Mutating a minibinder against Immunity protein 10

The target was Immunity protein 10 from the Telluria group, or possibly one domain of it: MKNIFTFRAASIAAQEADDSYIVGFADSRSQPQEYIILQRSVYPDGEPDEDEPDTYFLEINDQATSGYGGIQSATLSQDSFTLVLADDNEYSDGLTAVTVRFDAAQLPADLKQYLGQIFHGTDCTFTAS

The starting design was an 88-residue helical minibinder: SPPKMAEIQQKKLARAFRRVAALMEENGIDGRPFLEAAEEIIEAGGDEKKLLALVRKTRSDLPPRFSSVRPSLVELEHGVRAAALFAN

Predicted starting complex, target first:
Amino acid sequence: MKNIFTFRAASIAAQEADDSYIVGFADSRSQPQEYIILQRSVYPDGEPDEDEPDTYFLEINDQATSGYGGIQSATLSQDSFTLVLADDNEYSDGLTAVTVRFDAAQLPADLKQYLGQIFHGTDCTFTAS
Amino acid sequence: SPPKMAEIQQKKLARAFRRVAALMEENGIDGRPFLEAAEEIIEAGGDEKKLLALVRKTRSDLPPRFSSVRPSLVELEHGVRAAALFAN
Repeated sequence: MKNIFTFRAASIAAQEADDSYIVGFADSRSQPQEYIILQRSVYPDGEPDEDEPDTYFLEINDQATSGYGGIQSATLSQDSFTLVLADDNEYSDGLTAVTVRFDAAQLPADLKQYLGQIFHGTDCTFTAS
Repeated sequence: SPPKMAEIQQKKLARAFRRVAALMEENGIDGRPFLEAAEEIIEAGGDEKKLLALVRKTRSDLPPRFSSVRPSLVELEHGVRAAALFAN
């Protein structure tokens, strides 16, 4: 049974903060209820932290619904961002994809760059147009 | 004054700190600083840098025999950053 979570983002953030890249899409800046947040830890000395895998961390709507990896592909367009989840993902029962829609004017100029850094060296195929 | 972390995010993050405090106590590690952090998050919204510093120092100071606790501390660091991302 296919399950797709779709929401409209009113806020998009992309930044490098405190040894990580972080990108977020949320339905509200001040009171987010539907959101995704992607993070990638940065290792300036090239040595991955043994306490976590060297991959991205994804949160969907709730810190309890979060984990490492599990995205097959990520596609950014001028007005949408789509995650196709791996068949064996553990984010939510039956969830196969997340689709975020937004106004093209909201796109941060550096969003493509930060998403590229987040997915770099992972099994997720990232495509931006 | 600066906007604070959304109330829903504060409650979720405070819950995460309490869960990790309980995990620490199960392993004989003092969880009170994390319970105090949870209270500060609810009362004042929490300070991202202060919360990250607490979690990182705790992870750095853990003896090797408590390796099962360290992944939960890293995930809590992610939770702190996530809760602060839209708080401004």

The site was a stretch of β-sheet bordered by loops. The binder's fourth helix lay across the strands, with His78 at target Gln39 and Phe57, Leu85 on target Ile22 and Ile37, and Phe86, just past the helix, on target Ala26. Its third helix faced the target's acidic Asp18, Asp49 and Asp51, while its first met target Pro32, Tyr35 and Asn61.

All structures and binding effects described here were computed, and none was measured. Each trial was compared with the reference, the best design up to that point.

1. Leu52Asn, Arg56Lys, His78Phe and Phe86Ile together gave a large predicted loss. The variant could not be placed on the target with confidence, so there were no new contacts to read. In the reference, Leu52 and Arg56 engaged target Asp18, His78 hydrogen-bonded to target Gln39, Glu52 and Tyr68, and Phe86 covered target Gly24 and Ala26. Phenylalanine cannot make histidine's side-chain hydrogen bonds, but no single mutation could be blamed.

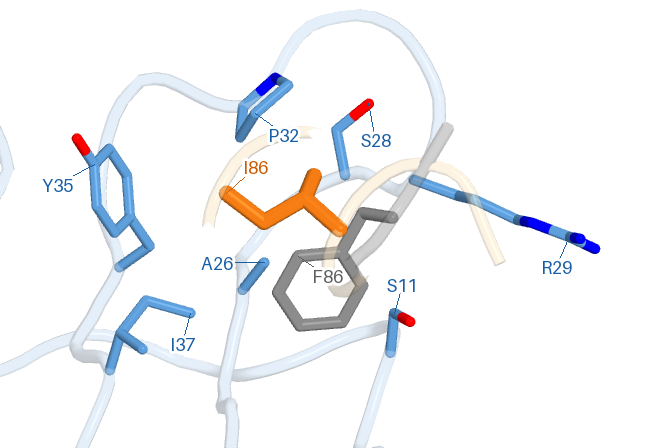
Phe86Ile near target Ala26, Arg29, Tyr35 and Ile37, with the old side chain gray, the new one orange and target residues blue. Each close-up shows one of several predicted models, with close polar atoms joined by dashes; the description keeps to bonds found in a majority of the models.

2. Glu75Arg left predicted binding essentially unchanged, and the reference stayed. Both side chains, projecting from the fourth helix, rested against target Phe57. That contact probably used the aliphatic stem the two residues share, which would explain why reversing the charge mattered so little.

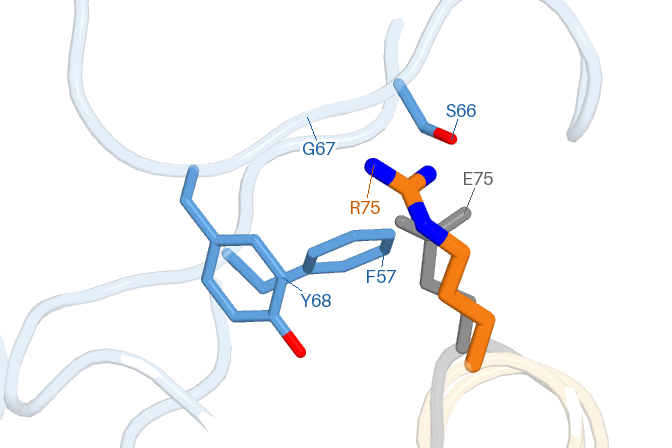
Glu75Arg beside target Phe57 and Tyr68.

3. Val74Lys produced a predicted gain and became the reference. Valine, on the fourth helix, had put a small hydrophobic group against target Asp51 and Glu52. Lysine still lay along Glu52 and also reached target Asp49 to form a salt bridge, a plausible source of the gain in so acidic a loop. Binder Arg56 and Arg81 also picked up salt bridges, to target Asp19 and Asp18 respectively.

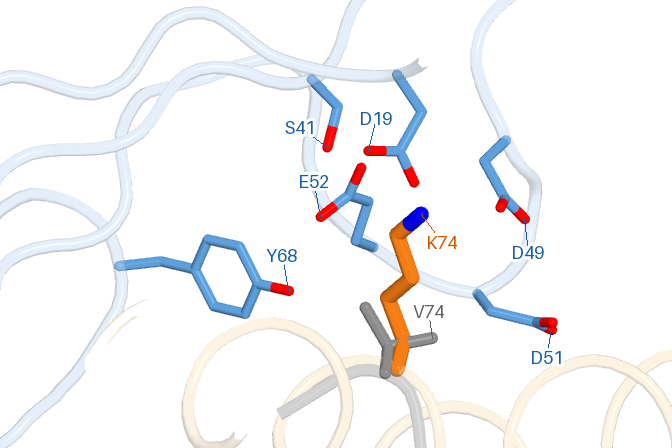
Val74Lys among target Asp49, Asp51 and Glu52.

4. His78Ile brought a large predicted loss. Isoleucine kept the backbone hydrogen bond to target Gln39 and still leaned on Gln39 and Phe57. It gave up the side-chain hydrogen bonds to target Gln39, Glu52 and Tyr68, along with the packing on Tyr68. Filling this central position with a hydrophobe apparently left those polar groups poorly served.

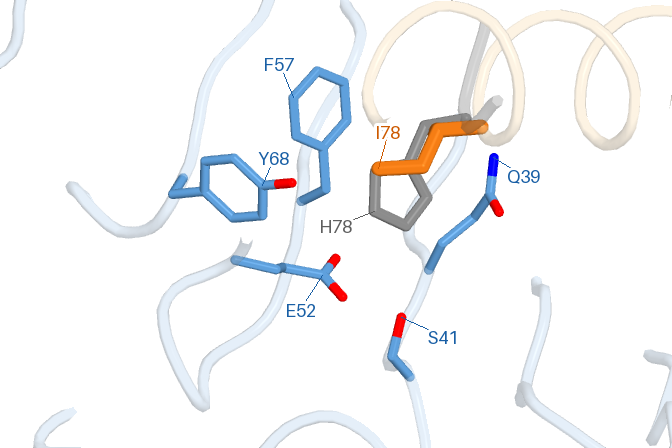
His78Ile with target Gln39, Glu52, Phe57 and Tyr68.

5. With His78Arg, the result was a predicted loss. Arginine is polar and might seem to suit target Glu52, yet it kept only the contacts isoleucine had kept. A new salt bridge from binder Arg15 to target Asp62 did not compensate. The site seemed to need the shape of the imidazole, which holds two hydrogen-bonding nitrogens in a compact ring.

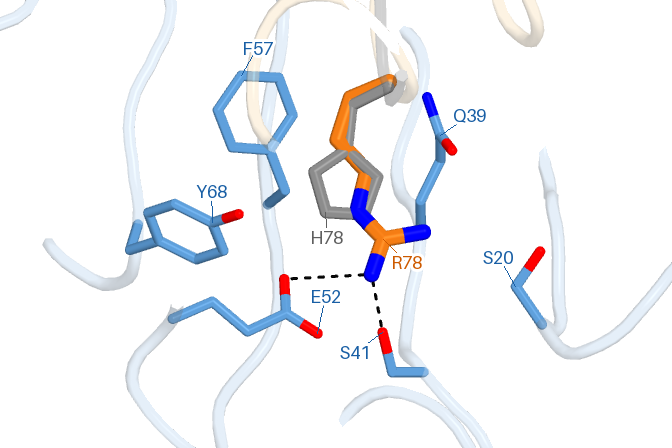
His78Arg with target Gln39, Glu52, Phe57 and Tyr68.

6. Combining Met5Ile, Gln9His, Arg70Trp and Glu75Ser led to a large predicted loss. Position 5 had no lasting contact either way, and His9 settled against target Tyr35, which glutamine had only grazed. On the fourth helix, Trp70 stayed against target Asp51 without arginine's salt bridge, and Ser75 no longer reached target Phe57 or Tyr68. These last two were the likelier causes, though neither was tested alone.

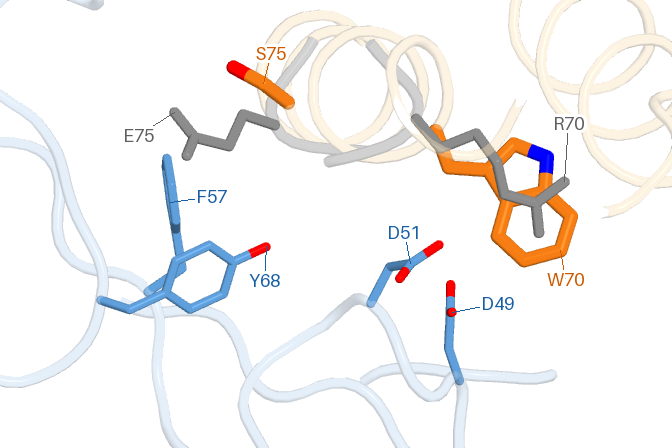
Arg70Trp and Glu75Ser near target Asp49, Asp51, Phe57 and Tyr68.

7. Lys12Leu, Arg70Ala, His78Asn and Phe86Ile came out as a large predicted loss. Leu12, on the first helix, could not replace lysine's hydrogen bond to the backbone of target Asn61, and Ala70 dropped the salt bridge to target Asp51. Asn78 retained just one of histidine's side-chain hydrogen bonds, to target Tyr68. Ile86 touched target Pro32, Tyr35 and Ile37 but left the surface from Gly24 to Ala26. Any of the four could have contributed.

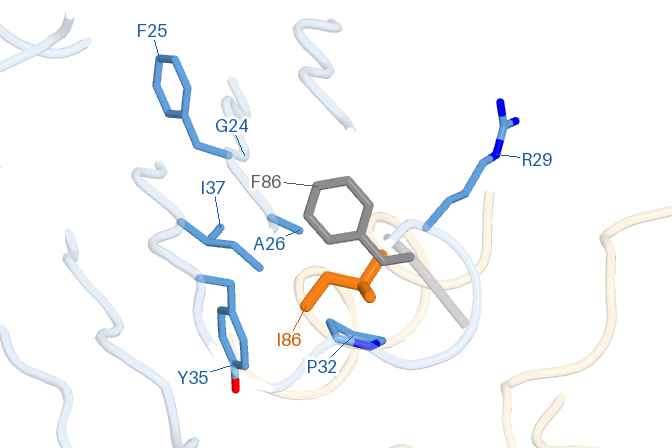
Phe86Ile near target Gly24, Ala26, Pro32, Tyr35 and Ile37.

8. The set Met5Tyr, Ala6Ser, Arg56Lys and Lys74Val gave a predicted loss. Tyr5 stayed clear of the target, while Ser6 added a hydrogen bond to the backbone of target Ser30. Lys56 bridged only target Asp18, where arginine had also reached Asp19. Val74 surrendered the salt bridge to target Asp49, and because this reversed trial 3, it was the leading suspect.

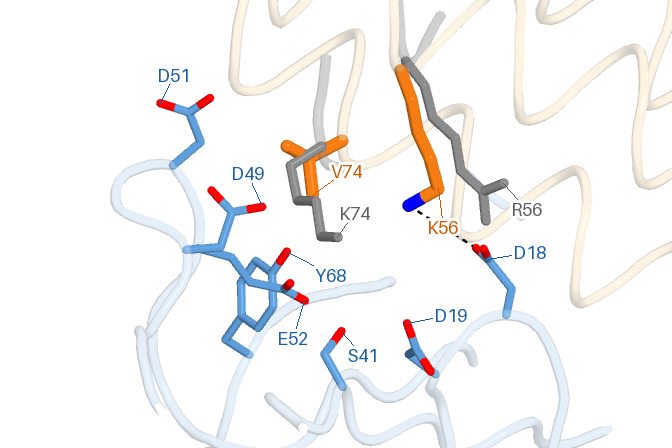
Lys74Val and Arg56Lys with target Asp18, Asp19, Asp49 and Glu52.

9. Pro71Gln yielded a predicted gain and was carried forward. Proline, early in the fourth helix, had only brushed target Asp51. Glutamine packed against it, and neighboring binder Arg70 gained a salt bridge to target Glu50. A longer polar side chain probably suited this acidic loop better, and removing proline's backbone constraint may have helped too.

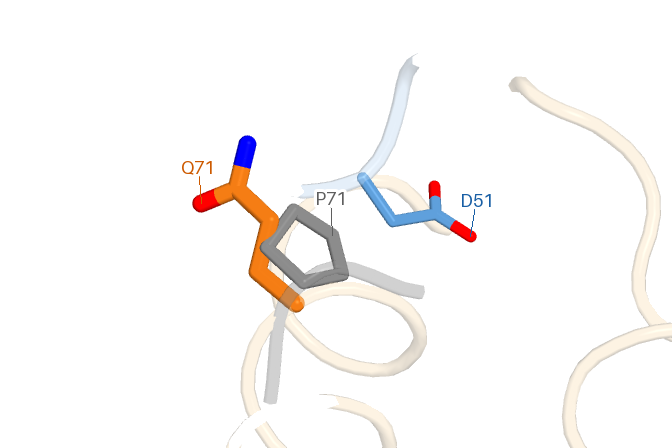
Pro71Gln next to target Asp51.

10. Gly31Ala caused a large predicted loss. Neither residue, in the second helix, made steady contact with the target. The first helix shifted its contacts, with Ile8 and Gln9 leaving target Pro32, and Gln9 and Lys12 hydrogen-bonding to target Gln63. Glycine may permit a backbone shape or tight packing that alanine disturbs, but the contacts did not explain so large an effect.

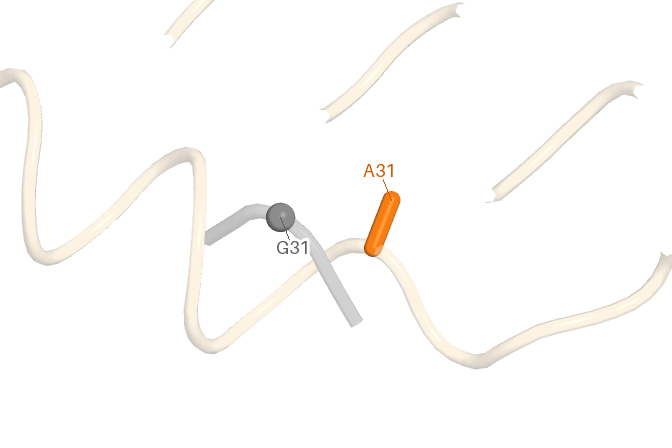
Gly31Ala, with the old binder laid onto the new pose and no target residue near enough to draw.

11. Met5Ile, Asp47Ser, Arg56Lys and Glu75Arg delivered a predicted gain, and all four entered the reference. Loop positions 5 and 47 stayed off the interface. Lys56 kept the salt bridge to target Asp18 but not Asp19, and Arg75 lay on target Phe57 and Tyr68 as glutamate had. These contacts offered no clear explanation, and Glu75Arg alone had been neutral on an earlier reference. The binder's more positive net charge may have suited the acidic target.

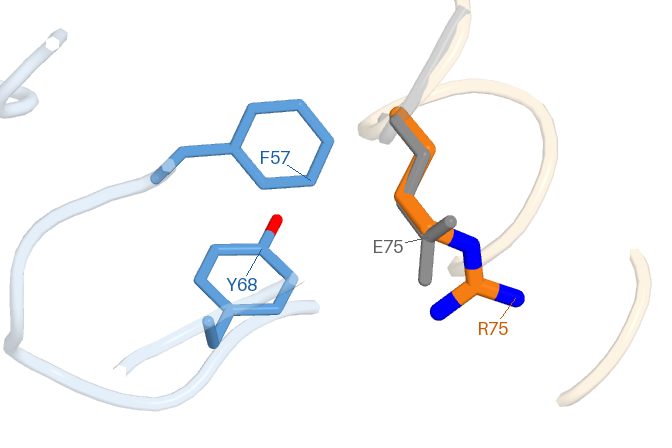
Glu75Arg against target Phe57 and Tyr68.

12. Gln9Glu made no appreciable difference to predicted binding and was not kept. Glutamate preserved the first helix's contact with target Pro32 and added packing and a hydrogen bond to target Tyr35. It also brought a negative charge close to target Glu59, so the benefit and the repulsion may have cancelled.

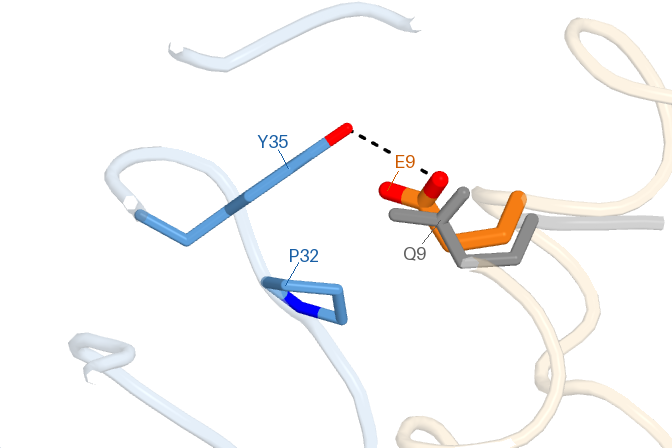
Gln9Glu beside target Pro32 and Tyr35.

13. Ala16Met was likewise neutral in the prediction, leaving the reference as it was. Methionine reached from the first helix to lie against target Gln63, which alanine had scarcely met. A flexible hydrophobic chain on a polar loop residue presumably added little.

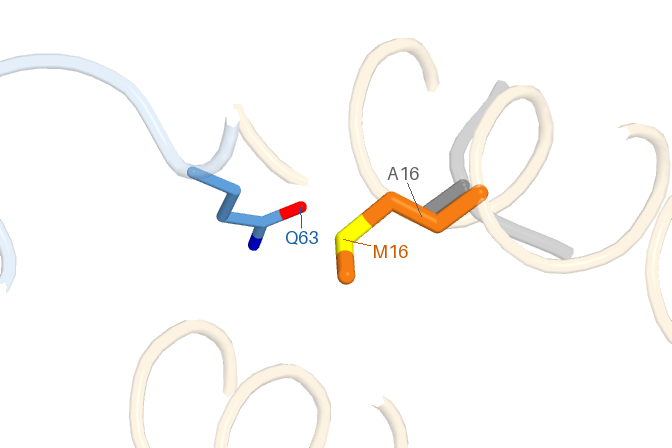
Ala16Met next to target Gln63.

14. Leu85Ala resulted in a predicted loss. Leucine, at the end of the fourth helix, had covered target Ile22 and Ile37, whereas alanine only skimmed target Ala13 and Ile37. Adjacent Phe86 also came away from target Pro32 and Tyr35. This hydrophobic patch on the sheet appeared to need a side chain large enough to bury it.

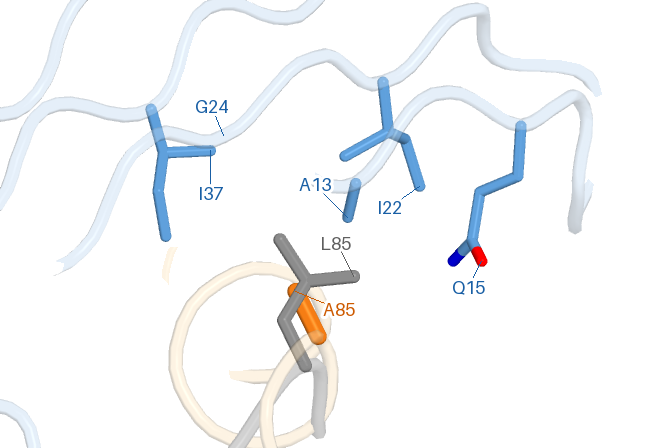
Leu85Ala over target Ala13, Ile22 and Ile37.

15. For Arg59Ser, the outcome was a predicted loss. Arginine had extended from the third helix to form salt bridges with target Asp49 and Asp51, while serine, short and uncharged, made no lasting contact. Binder Lys74 also lost a salt bridge to target Glu52. The acidic loop seemed to favor several basic partners at once.

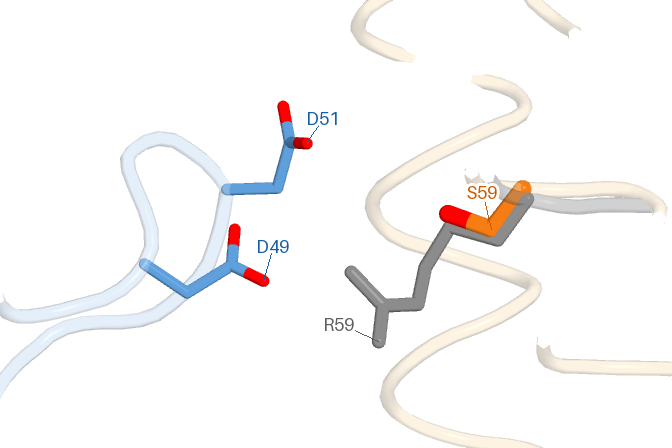
Arg59Ser facing target Asp49 and Asp51.

16. Ala6Ser, Ile8Val, Lys74Val and Arg75Glu amounted to a predicted loss. Ser6 and Val8 only grazed the target loop where alanine had packed on Ser30 and isoleucine on Pro32. Val74 forfeited salt bridges to target Asp49 and Glu52, while Glu75 stayed on target Phe57 and Tyr68. The result fitted the earlier preference for lysine at 74, without isolating it.

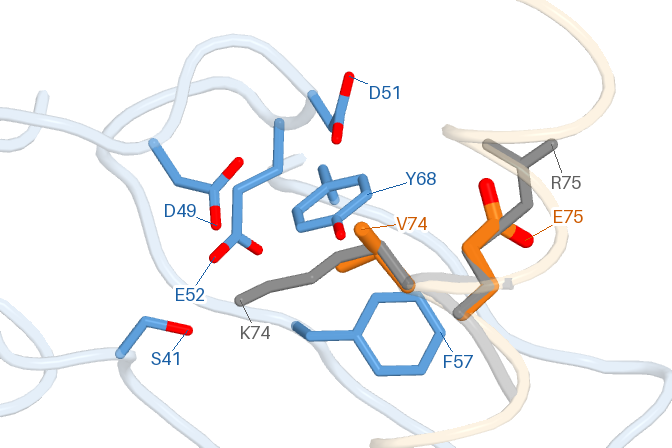
Lys74Val and Arg75Glu near target Asp49, Glu52, Phe57 and Tyr68.

17. Pro3Gln left the prediction about level and was not adopted. Neither residue, near the binder's N-terminus, held a contact with the target. A hydrogen bond appeared between binder Gln9 and target Tyr35, with no evident benefit.

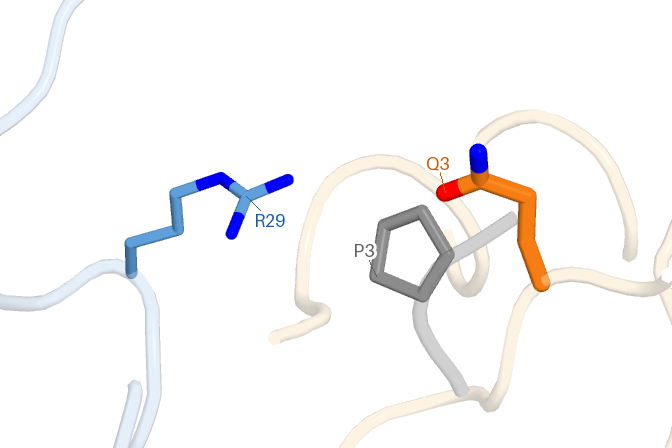
Pro3Gln with target Arg29.

18. Phe86Tyr gave a predicted loss. Tyrosine kept phenylalanine's contacts with target Ala26, Pro32 and Ile37 but lost those with Arg29 and Tyr35. The backbone hydrogen bond between binder Ala87 and target Arg29 also disappeared. The added hydroxyl found no steady hydrogen-bonding partner and probably fitted poorly in this largely nonpolar pocket.

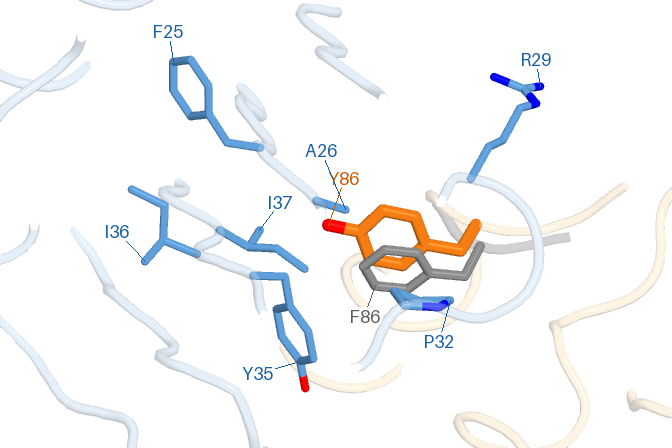
Phe86Tyr among target Ala26, Arg29, Pro32, Tyr35 and Ile37.

The best design was the reference from trial 11, carrying Met5Ile, Asp47Ser, Arg56Lys, Pro71Gln, Lys74 in place of valine, and Glu75Arg. It showed a large predicted gain over the start, with a confidently modelled interface.

Its sequence was: SPPKIAEIQQKKLARAFRRVAALMEENGIDGRPFLEAAEEIIEAGGSEKKLLALVKKTRSDLPPRFSSVRQSLKRLEHGVRAAALFAN

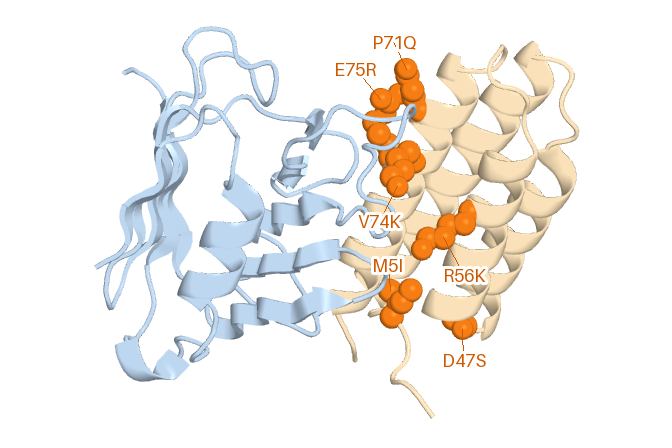
The final complex, with the target pale blue, the binder pale orange and the side chains that differ from the start as orange spheres.

For this target, the predictions favor an interface built on the fourth helix and the residue just beyond it. At the center they favor histidine at 78, hydrogen-bonding to target Gln39, Glu52 and Tyr68. On the hydrophobic side they favor leucine at 85 over target Ile22 and Ile37, and phenylalanine at 86 among target Ala26, Pro32 and Tyr35.

Facing the acidic loop from target Asp49 to Glu52, they favor long basic side chains, Arg59, Lys74 and probably Arg70, with glutamine at 71. Either arginine or lysine at 56 can pair with target Asp18, and position 75 seems to need length more than a particular charge. The changes to avoid are replacing His78, shrinking Leu85, adding a hydroxyl to Phe86, removing positive charge opposite the acidic loop, and putting alanine in place of Gly31, even though that residue lies away from the interface.